Engineer: The target is the transcriptional regulator MraZ from Actinomycetota.

Target sequence: MEFFGQFEHTIDDKGRMVLPSAYRSEFVDGAYLAFLGDSAALFTPDGWDRYRRKIELSGKFERQDMQVLLSLVSPATPDSQHRVTVSSQLREILSLQREVTIVGSGSFAAIYDRSVWAARQSETLSRDEQGQTLADKFNELTFL

Starting minibinder: QKSLEAAKRYAKAMKRQLKNFEKWAARRLKKNNSKKAKAKLKALRRLLKRILRRAERRAKKLQQ

Co-folded model of the target and the binder:
């Protein structure tokens, strides 16, 4: 399954976050929580295996960086109320506050601090280093 | 102009993230200052700094 949309949620005082209803059936067999730089991310077990393979094949991370990234991965199996715990380690590293935005990102669901996502989305919609917006890039495509 | 403000806001958010990471890292090292703990924090710092530098470069380029 691919994860789409964005959802405003909160993390409770025990670090738990309710999954968006749209995603709940996808994590019945488990979930992994990972660090993606400016967000945490939820993967299905199969999605994590594929993502890990992509990172390893990319060659973009040195071995010691890869080891640290893997050390931040943890199981995040939802409870009976469809809550996943965002690890205290990731909450501290990412400075996640109570208010978060869950963003469908194709093969995973990202968990951003709400203010970070607002800034990220605005920055992504702005001009890139070549002076192009996303709209400019779509206009260059040949429609099929 | 909107693009510059968006880029500045994101860079500021990443700068705040790194600042908070350094506070957390200092507390963690007071509890465990082993070579392994120091190496892990150094690698995380490198990764977070990469994100911040990229965000700052984008904002600087748009300011021109």
């Amino acid at each position: 399954m691919e994860f789409f949309g964005q959802f405003e949620h909160t993390i409770d005082d025990k670090g738990r976050m309710v999954l968006p209803s749209a995603y709940r059936s996808e994590f019945v067999d488990g979930a992994y929580l990972a660090f993606l730089g400016d967000s945490a991310a939820l993967f299905t077990p199969d999605g994590w295996d594929r993502y890990r393979r992509k990172i390893e094949l990319s060659g973009k991370f040195e071995r010691q960086d890869m080891q640290v990234l893997l050390s931040l991965v943890s199981p995040a199996t939802p409870d009976s109320q469809h809550r996943v715990t965002v690890s205290s380690q990731l909450r501290e590293i990412l400075s996640l506050q109570r208010e978060v935005t869950i963003v469908g990102s194709g093969s995973f669901a990202a968990i951003y601090d709400r203010s970070v996502w607002a800034a990220r989305q605005s920055e992504t919609l702005s001009r890139d280093e070549q002076g192009q917006t996303l709209a400019d890039k779509f206009n260059e495509l040949t429609f099929l | 102009q909107k693009s510059l403000e968006a880029a500045k806001r994101y860079a500021k958010a990443m700068k705040r993230q790194l600042k908070n990471f350094e506070k957390w890292a200092a507390r963690r090292l007071k509890k465990n200052n082993s070579k392994k703990a120091k190496a892990k924090l150094k690698a995380l710092r490198r990764l977070l700094k990469r994100i911040l530098r990229r965000a700052e470069r984008r904002a600087k380029k748009l300011q021109q």

All structures and outcomes here are computed predictions, not experimental measurements.

The first round makes the swap Gln17Phe in the binder's first helix. How does it fare?

Analyst: It is strongly disfavored by the calculation, so the starting design remains the reference. Gln17 hydrogen-bonds to the target's Gly37 backbone and rests against its Leu94. Phenylalanine cannot make that bond and needs more room, which these surroundings may not offer. No reliable complex emerges.

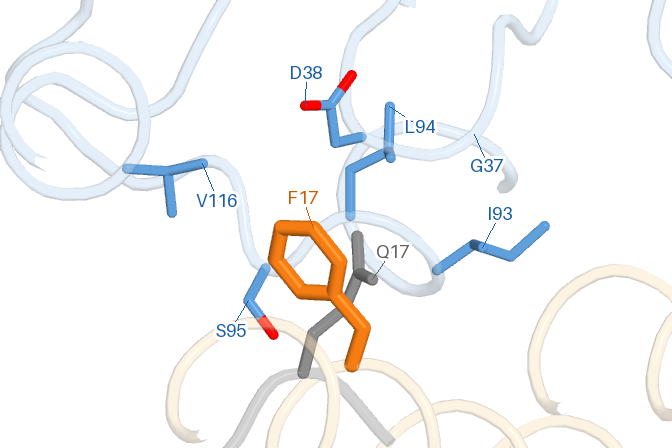
Gln17Phe near target Gly37 and Leu94, with the old side chain gray, the new one orange and target residues blue. In every panel, a dashed line is a polar contact in that particular model; some don't hold up in repeat predictions, and the text doesn't count them.

Engineer: What about Arg9Glu with Tyr10Trp, in the same helix?

Analyst: The calculation disfavors them. In the reference, Arg9 touches target Ala119, while Tyr10 hydrogen-bonds to target Asp38 and lies against Ala119, Arg120 and Glu123. The variant's placement is uncertain, so either the reversed charge or the bulkier ring, lacking a hydroxyl, could be responsible.

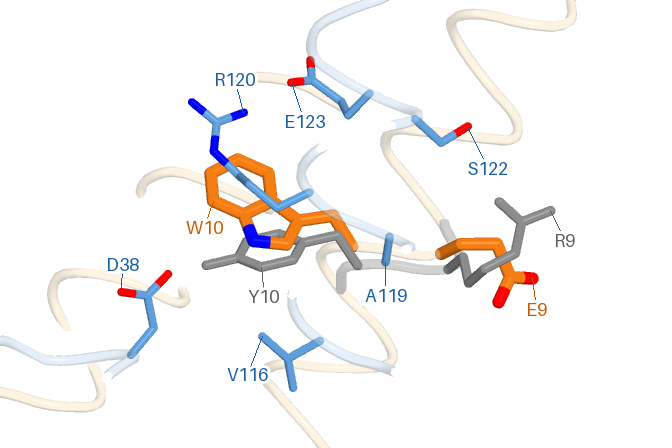
Arg9Glu and Tyr10Trp near target Asp38, Ala119, Arg120 and Glu123.

Engineer: And Ala6Gly with Arg27His?

Analyst: The calculation is indifferent, and the reference stays. Gly6 only grazes target Ser122, where alanine nestles, and His27 gives up arginine's salt bridge to target Glu92. Binder Ser3 also loses its bond to the target's Arg127 backbone. These contacts appear dispensable here.

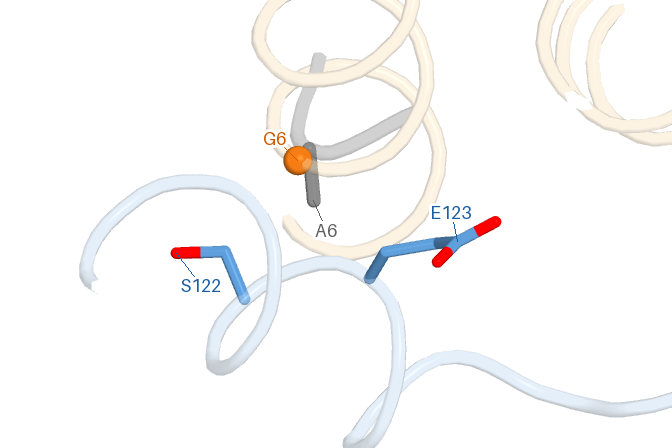
Ala6Gly beside target Ser122 and Glu123.

Engineer: Next is Trp24Tyr in the first helix, with Ala43Leu in the second.

Analyst: This pair is favored by the calculation and becomes the reference. Tyr24 keeps tryptophan's contacts with target Glu92 and Ile93 but leaves Gln89. Leu43 reaches target Asp65 as well as Val68, which alanine already touches. Nearby, binder Lys40 gains target Leu72, and binder Leu44 trades Val68 for Phe35. Fuller coverage of this hydrophobic patch may help, though neither swap is tested alone.

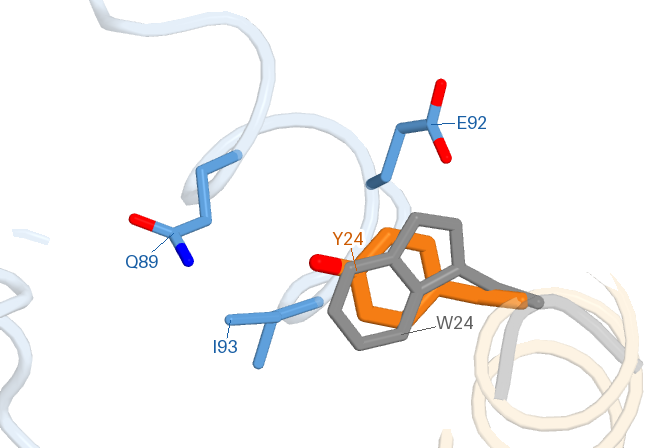
Trp24Tyr beside target Gln89, Glu92 and Ile93.

Engineer: What happens with Leu43Ala and Leu44Arg?

Analyst: They are heavily disfavored. Binder Leu44 sits among target Phe35, Leu72 and Ile93, where a charge would be costly to bury, and Ala43 undoes the earlier enlargement beside Val68. Arginine is the likelier problem, but the complex is too uncertain to show new contacts.

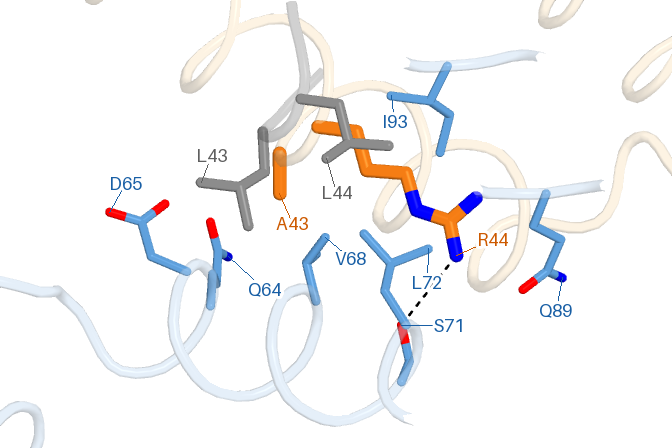
Leu43Ala and Leu44Arg near target Asp65, Val68, Leu72 and Ile93.

Engineer: And Leu44Arg paired with Arg27Gly?

Analyst: Again the calculation strongly disfavors the variant, with no dependable placement. Glycine removes the salt bridge to target Glu92 and may loosen the helix, but losing that bridge is tolerated with histidine. The shared swap, Leu44Arg, suggests that the target's nonpolar patch rejects a charge.

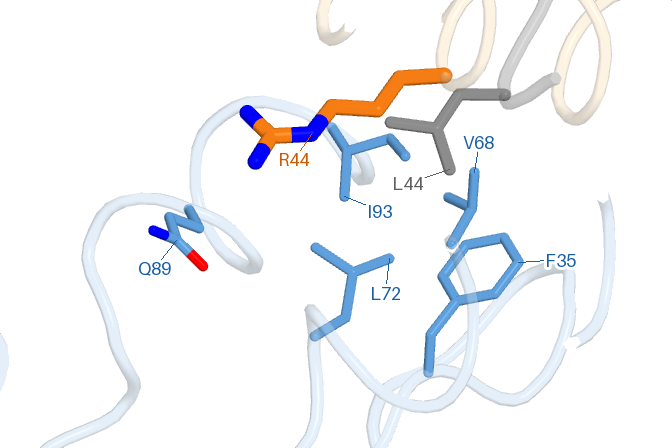
Leu44Arg among target Phe35, Leu72 and Ile93.

Engineer: How about Asn20Asp and Lys40Ser, one in each helix?

Analyst: They are neither favored nor disfavored, so the reference holds. Asp20, similar in shape to asparagine, keeps the hydrogen bond to target Ser95. The short Ser40 still touches target Val68 but loses Leu72 and the bond to Ser71. Lysine seems unnecessary there.

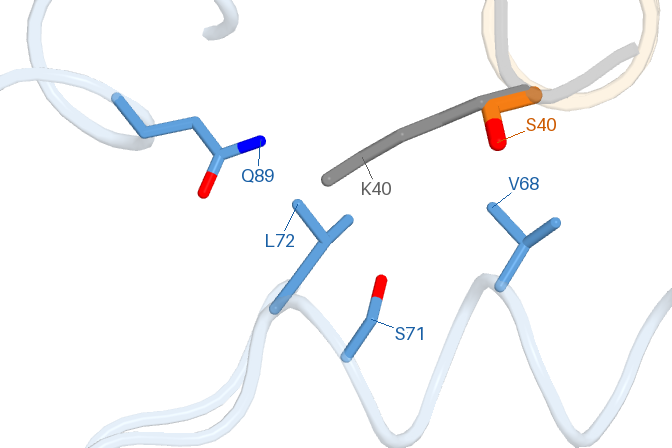
Lys40Ser near target Val68, Ser71 and Leu72.

Engineer: Now Tyr10Glu, with Leu48Trp in the second helix?

Analyst: These are disfavored by a wide margin, and the binder finds no trustworthy position. Glu10 replaces a hydrogen-bond donor with a negative charge near the target's acidic Asp38 and Glu123. Leu48 only skims target Phe35, Gly37 and Ile93, but tryptophan may overfill that space. Either could account for the result.

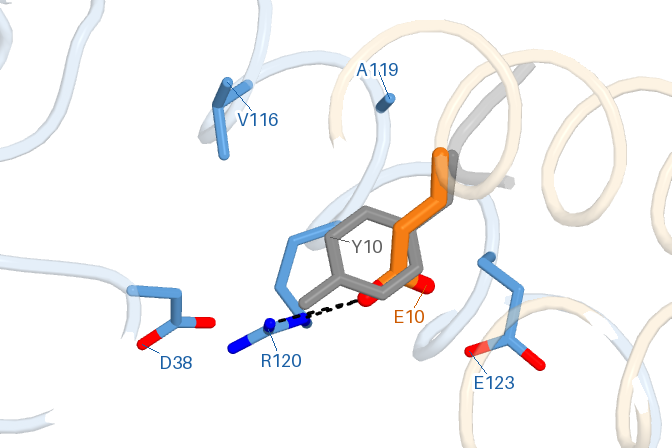
Tyr10Glu near target Asp38, Arg120 and Glu123.

Engineer: What do Lys40Gln and Leu44Ile do?

Analyst: The calculation favors them, giving a new reference. Gln40 retains lysine's contacts with target Val68, Ser71 and Leu72, and adds a hydrogen bond to Gln89. An amide, able to donate and accept, plausibly suits this polar rim. Ile44 stays hydrophobic against target Phe35, Leu72 and Ile93. Elsewhere, binder Gln17 shifts its backbone bonding from target Leu94 to Gly37 and Ile93, and binder Arg54 pairs with target Glu123. The credit cannot be divided between the swaps.

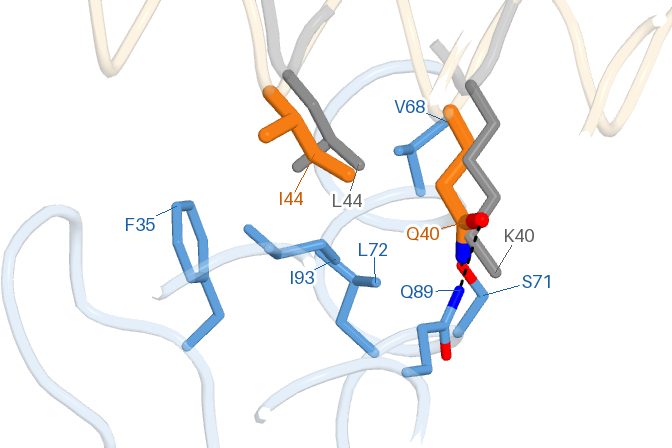
Lys40Gln and Leu44Ile near target Phe35, Ser71, Leu72, Gln89 and Ile93.

Engineer: And Leu47Ile by itself, in the second helix?

Analyst: It is favored and carried forward. Both side chains lean on target Phe35, and binder Arg54 loses its salt bridge, so the contacts do not explain the gain. Isoleucine's branching may simply fit better.

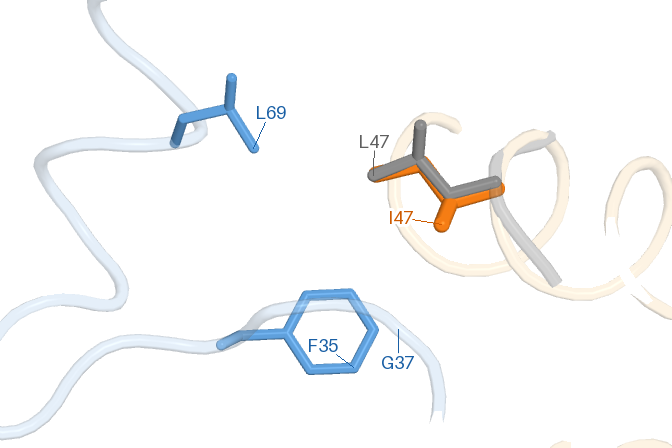
Leu47Ile near target Phe35, Gly37 and Leu69.

Engineer: Next come Phe21Leu in the first helix and Gln40Tyr in the second.

Analyst: The calculation strongly disfavors this combination. Leu21 touches target Ile93, as phenylalanine does. Tyr40 keeps the bond to target Gln89 and reaches Ile93, but drops the bond to Ser71, while binder Gln17 switches back to the target's Leu94 backbone. The ring may crowd the rim, since losing the Ser71 bond is tolerated with serine, but Leu21 could also contribute.

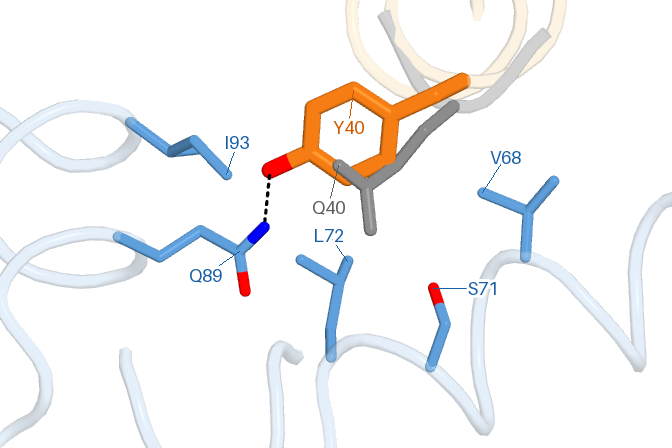
Gln40Tyr near target Val68, Ser71, Gln89 and Ile93.

Engineer: What about Ala6Tyr with Ile51Ala?

Analyst: They too are sharply disfavored. Tyr6 still contacts only target Ser122, despite its size. In the second helix, Ala51 no longer reaches target Gly37, and binder Ile44 loses target Phe35. Glycine leaves its backbone exposed for a larger side chain to cover, so shortening Ile51 may open a gap, although the tyrosine is not ruled out.

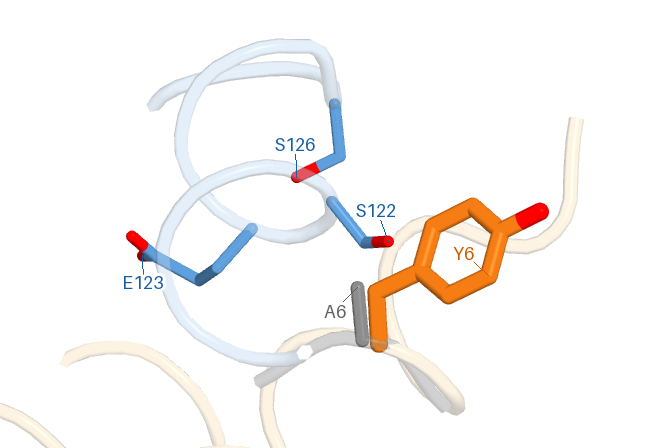
Ala6Tyr near target Ser122, Glu123 and Ser126.

Engineer: And Phe21Thr with Leu48Phe?

Analyst: This round is strongly disfavored by the calculation. Thr21 replaces packing on target Ile93 with a hydrogen bond to its backbone. Phe48 presses more closely on target Phe35 and Ile93 than leucine does, while binder Ile44 loses Phe35. The ring may displace its neighbor, or position 21 may need to stay nonpolar.

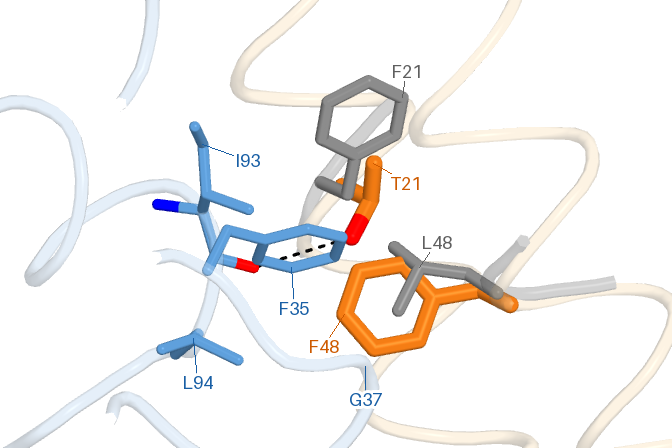
Phe21Thr and Leu48Phe near target Phe35, Gly37 and Ile93.

Engineer: How do Tyr24Ile and Arg58Ala fare?

Analyst: The calculation disfavors them. Ile24 keeps target Glu92 but loses Ile93, as does binder Phe21. Near the second helix's end, Arg58 forms a salt bridge with target Glu123 and hydrogen bonds to Ser126 and the nearby backbone, all of which alanine forfeits. Contact thins at both ends of the interface, and either loss could matter.

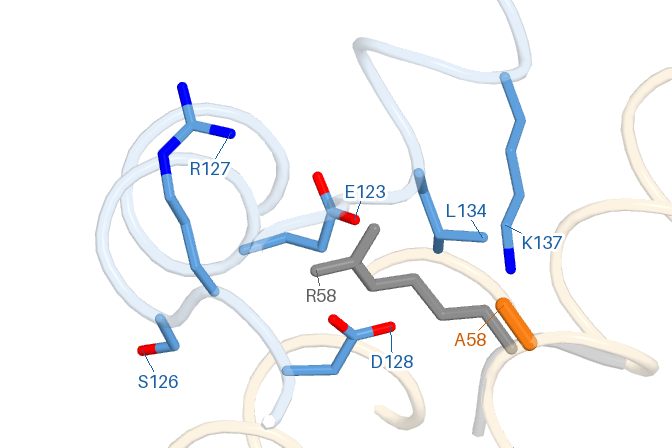
Arg58Ala near target Glu123, Ser126, Arg127 and Asp128.

Engineer: What if Gln17Phe is combined with Phe21Val?

Analyst: Together they are favored by the calculation and become the reference. Phe17 gives up glutamine's bonds to the target's Gly37 and Ile93 backbone and lies against Asp38, Leu94 and Val116. Val21 keeps contact with target Ile93. Binder Tyr10 shifts toward target Asp38 and Val116, and binder Arg16 bonds to target Ser95.

Gln17Phe alone is strongly disfavored in the starting design, so context matters. Shrinking residue 21, one helical turn away, may make room for the ring, though the intervening swaps could also help.

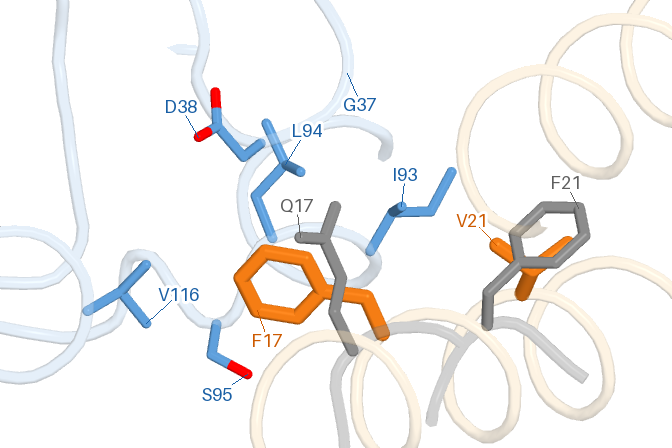
Gln17Phe and Phe21Val near target Asp38, Ile93, Leu94 and Val116.

Engineer: And Tyr24Thr, with Arg50Ile in the second helix?

Analyst: That pair is heavily disfavored. In this reference Tyr24 spans target Gln89 and Glu92, whereas threonine reaches only Glu92. Binder Tyr10 also slips back off target Val116. Residue 50 has no lasting target contact in either form, so the lost ring is the more visible cause, though an effect on the binder's own fold is possible.

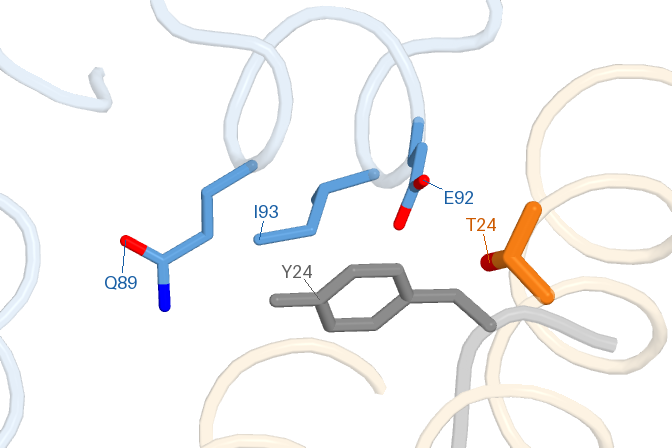
Tyr24Thr beside target Gln89, Glu92 and Ile93.

Engineer: What about Ser3Ala, near the binder's start, with Arg53Lys?

Analyst: The calculation has no real preference, and the reference is kept. Ala3 merely brushes target Ser126, losing serine's hydrogen bond, while residue 53 stays positive and makes no stable target contact. Both positions seem peripheral.

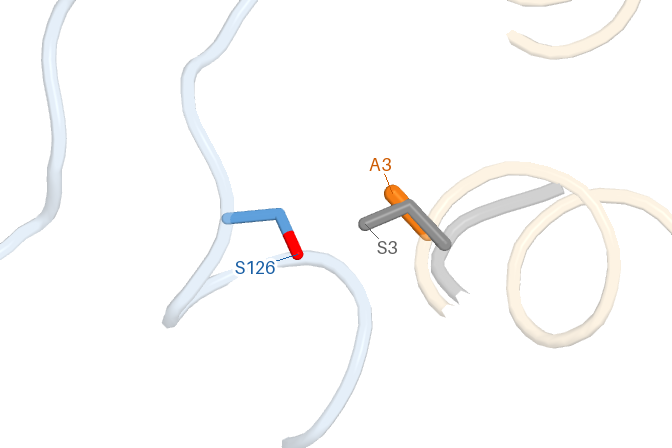
Ser3Ala beside target Ser126.

Engineer: Which design comes out best overall?

Analyst: The one carrying Gln17Phe, Phe21Val, Trp24Tyr, Lys40Gln, Ala43Leu, Leu44Ile and Leu47Ile. The calculation strongly favors it over the start and predicts its interface with confidence.

Its sequence: QKSLEAAKRYAKAMKRFLKNVEKYAARRLKKNNSKKAKAQLKLIRRILKRILRRAERRAKKLQQ

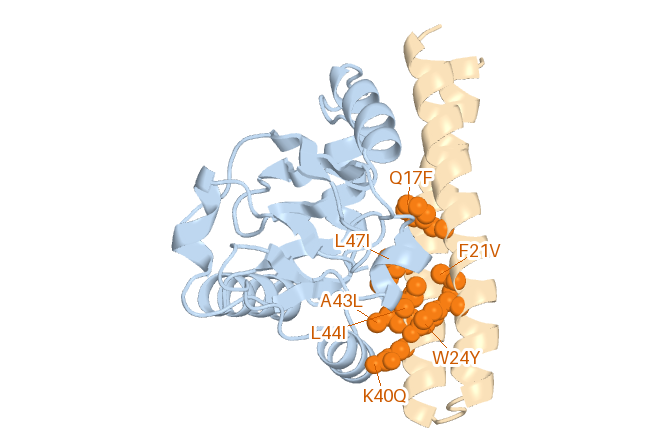
The whole final complex, with the target pale blue, the binder pale orange and side chains that differ from the start as orange spheres.

Engineer: So what does this target want from a binder?

Analyst: The predictions favor a closely fitted hydrophobic center. Binder Leu43, Ile44, Ile47, Leu48 and Ile51 cover target Phe35, Gly37, Val68, Leu69, Leu72 and Ile93 with medium-sized aliphatic side chains. On the first helix, Phe17 against target Leu94 and Val116 is favored in company with the small, nonpolar Val21.

Around that center, the preferred design has Tyr10 bonding to target Asp38, an aromatic residue at 24 over target Gln89 and Glu92, Gln40 at target Ser71, and Arg58 pairing with target Glu123. Binder positions 3, 27 and 53 tolerate the changes tried.

The predictions argue most consistently against arginine at binder position 44, large rings at 48, replacing Tyr10 and losing the ring at 24. More tentatively, they discourage tyrosine at 6 or 40 and alanine at 51 or 58. All these warnings come from paired swaps, so the blame on any single residue remains an inference.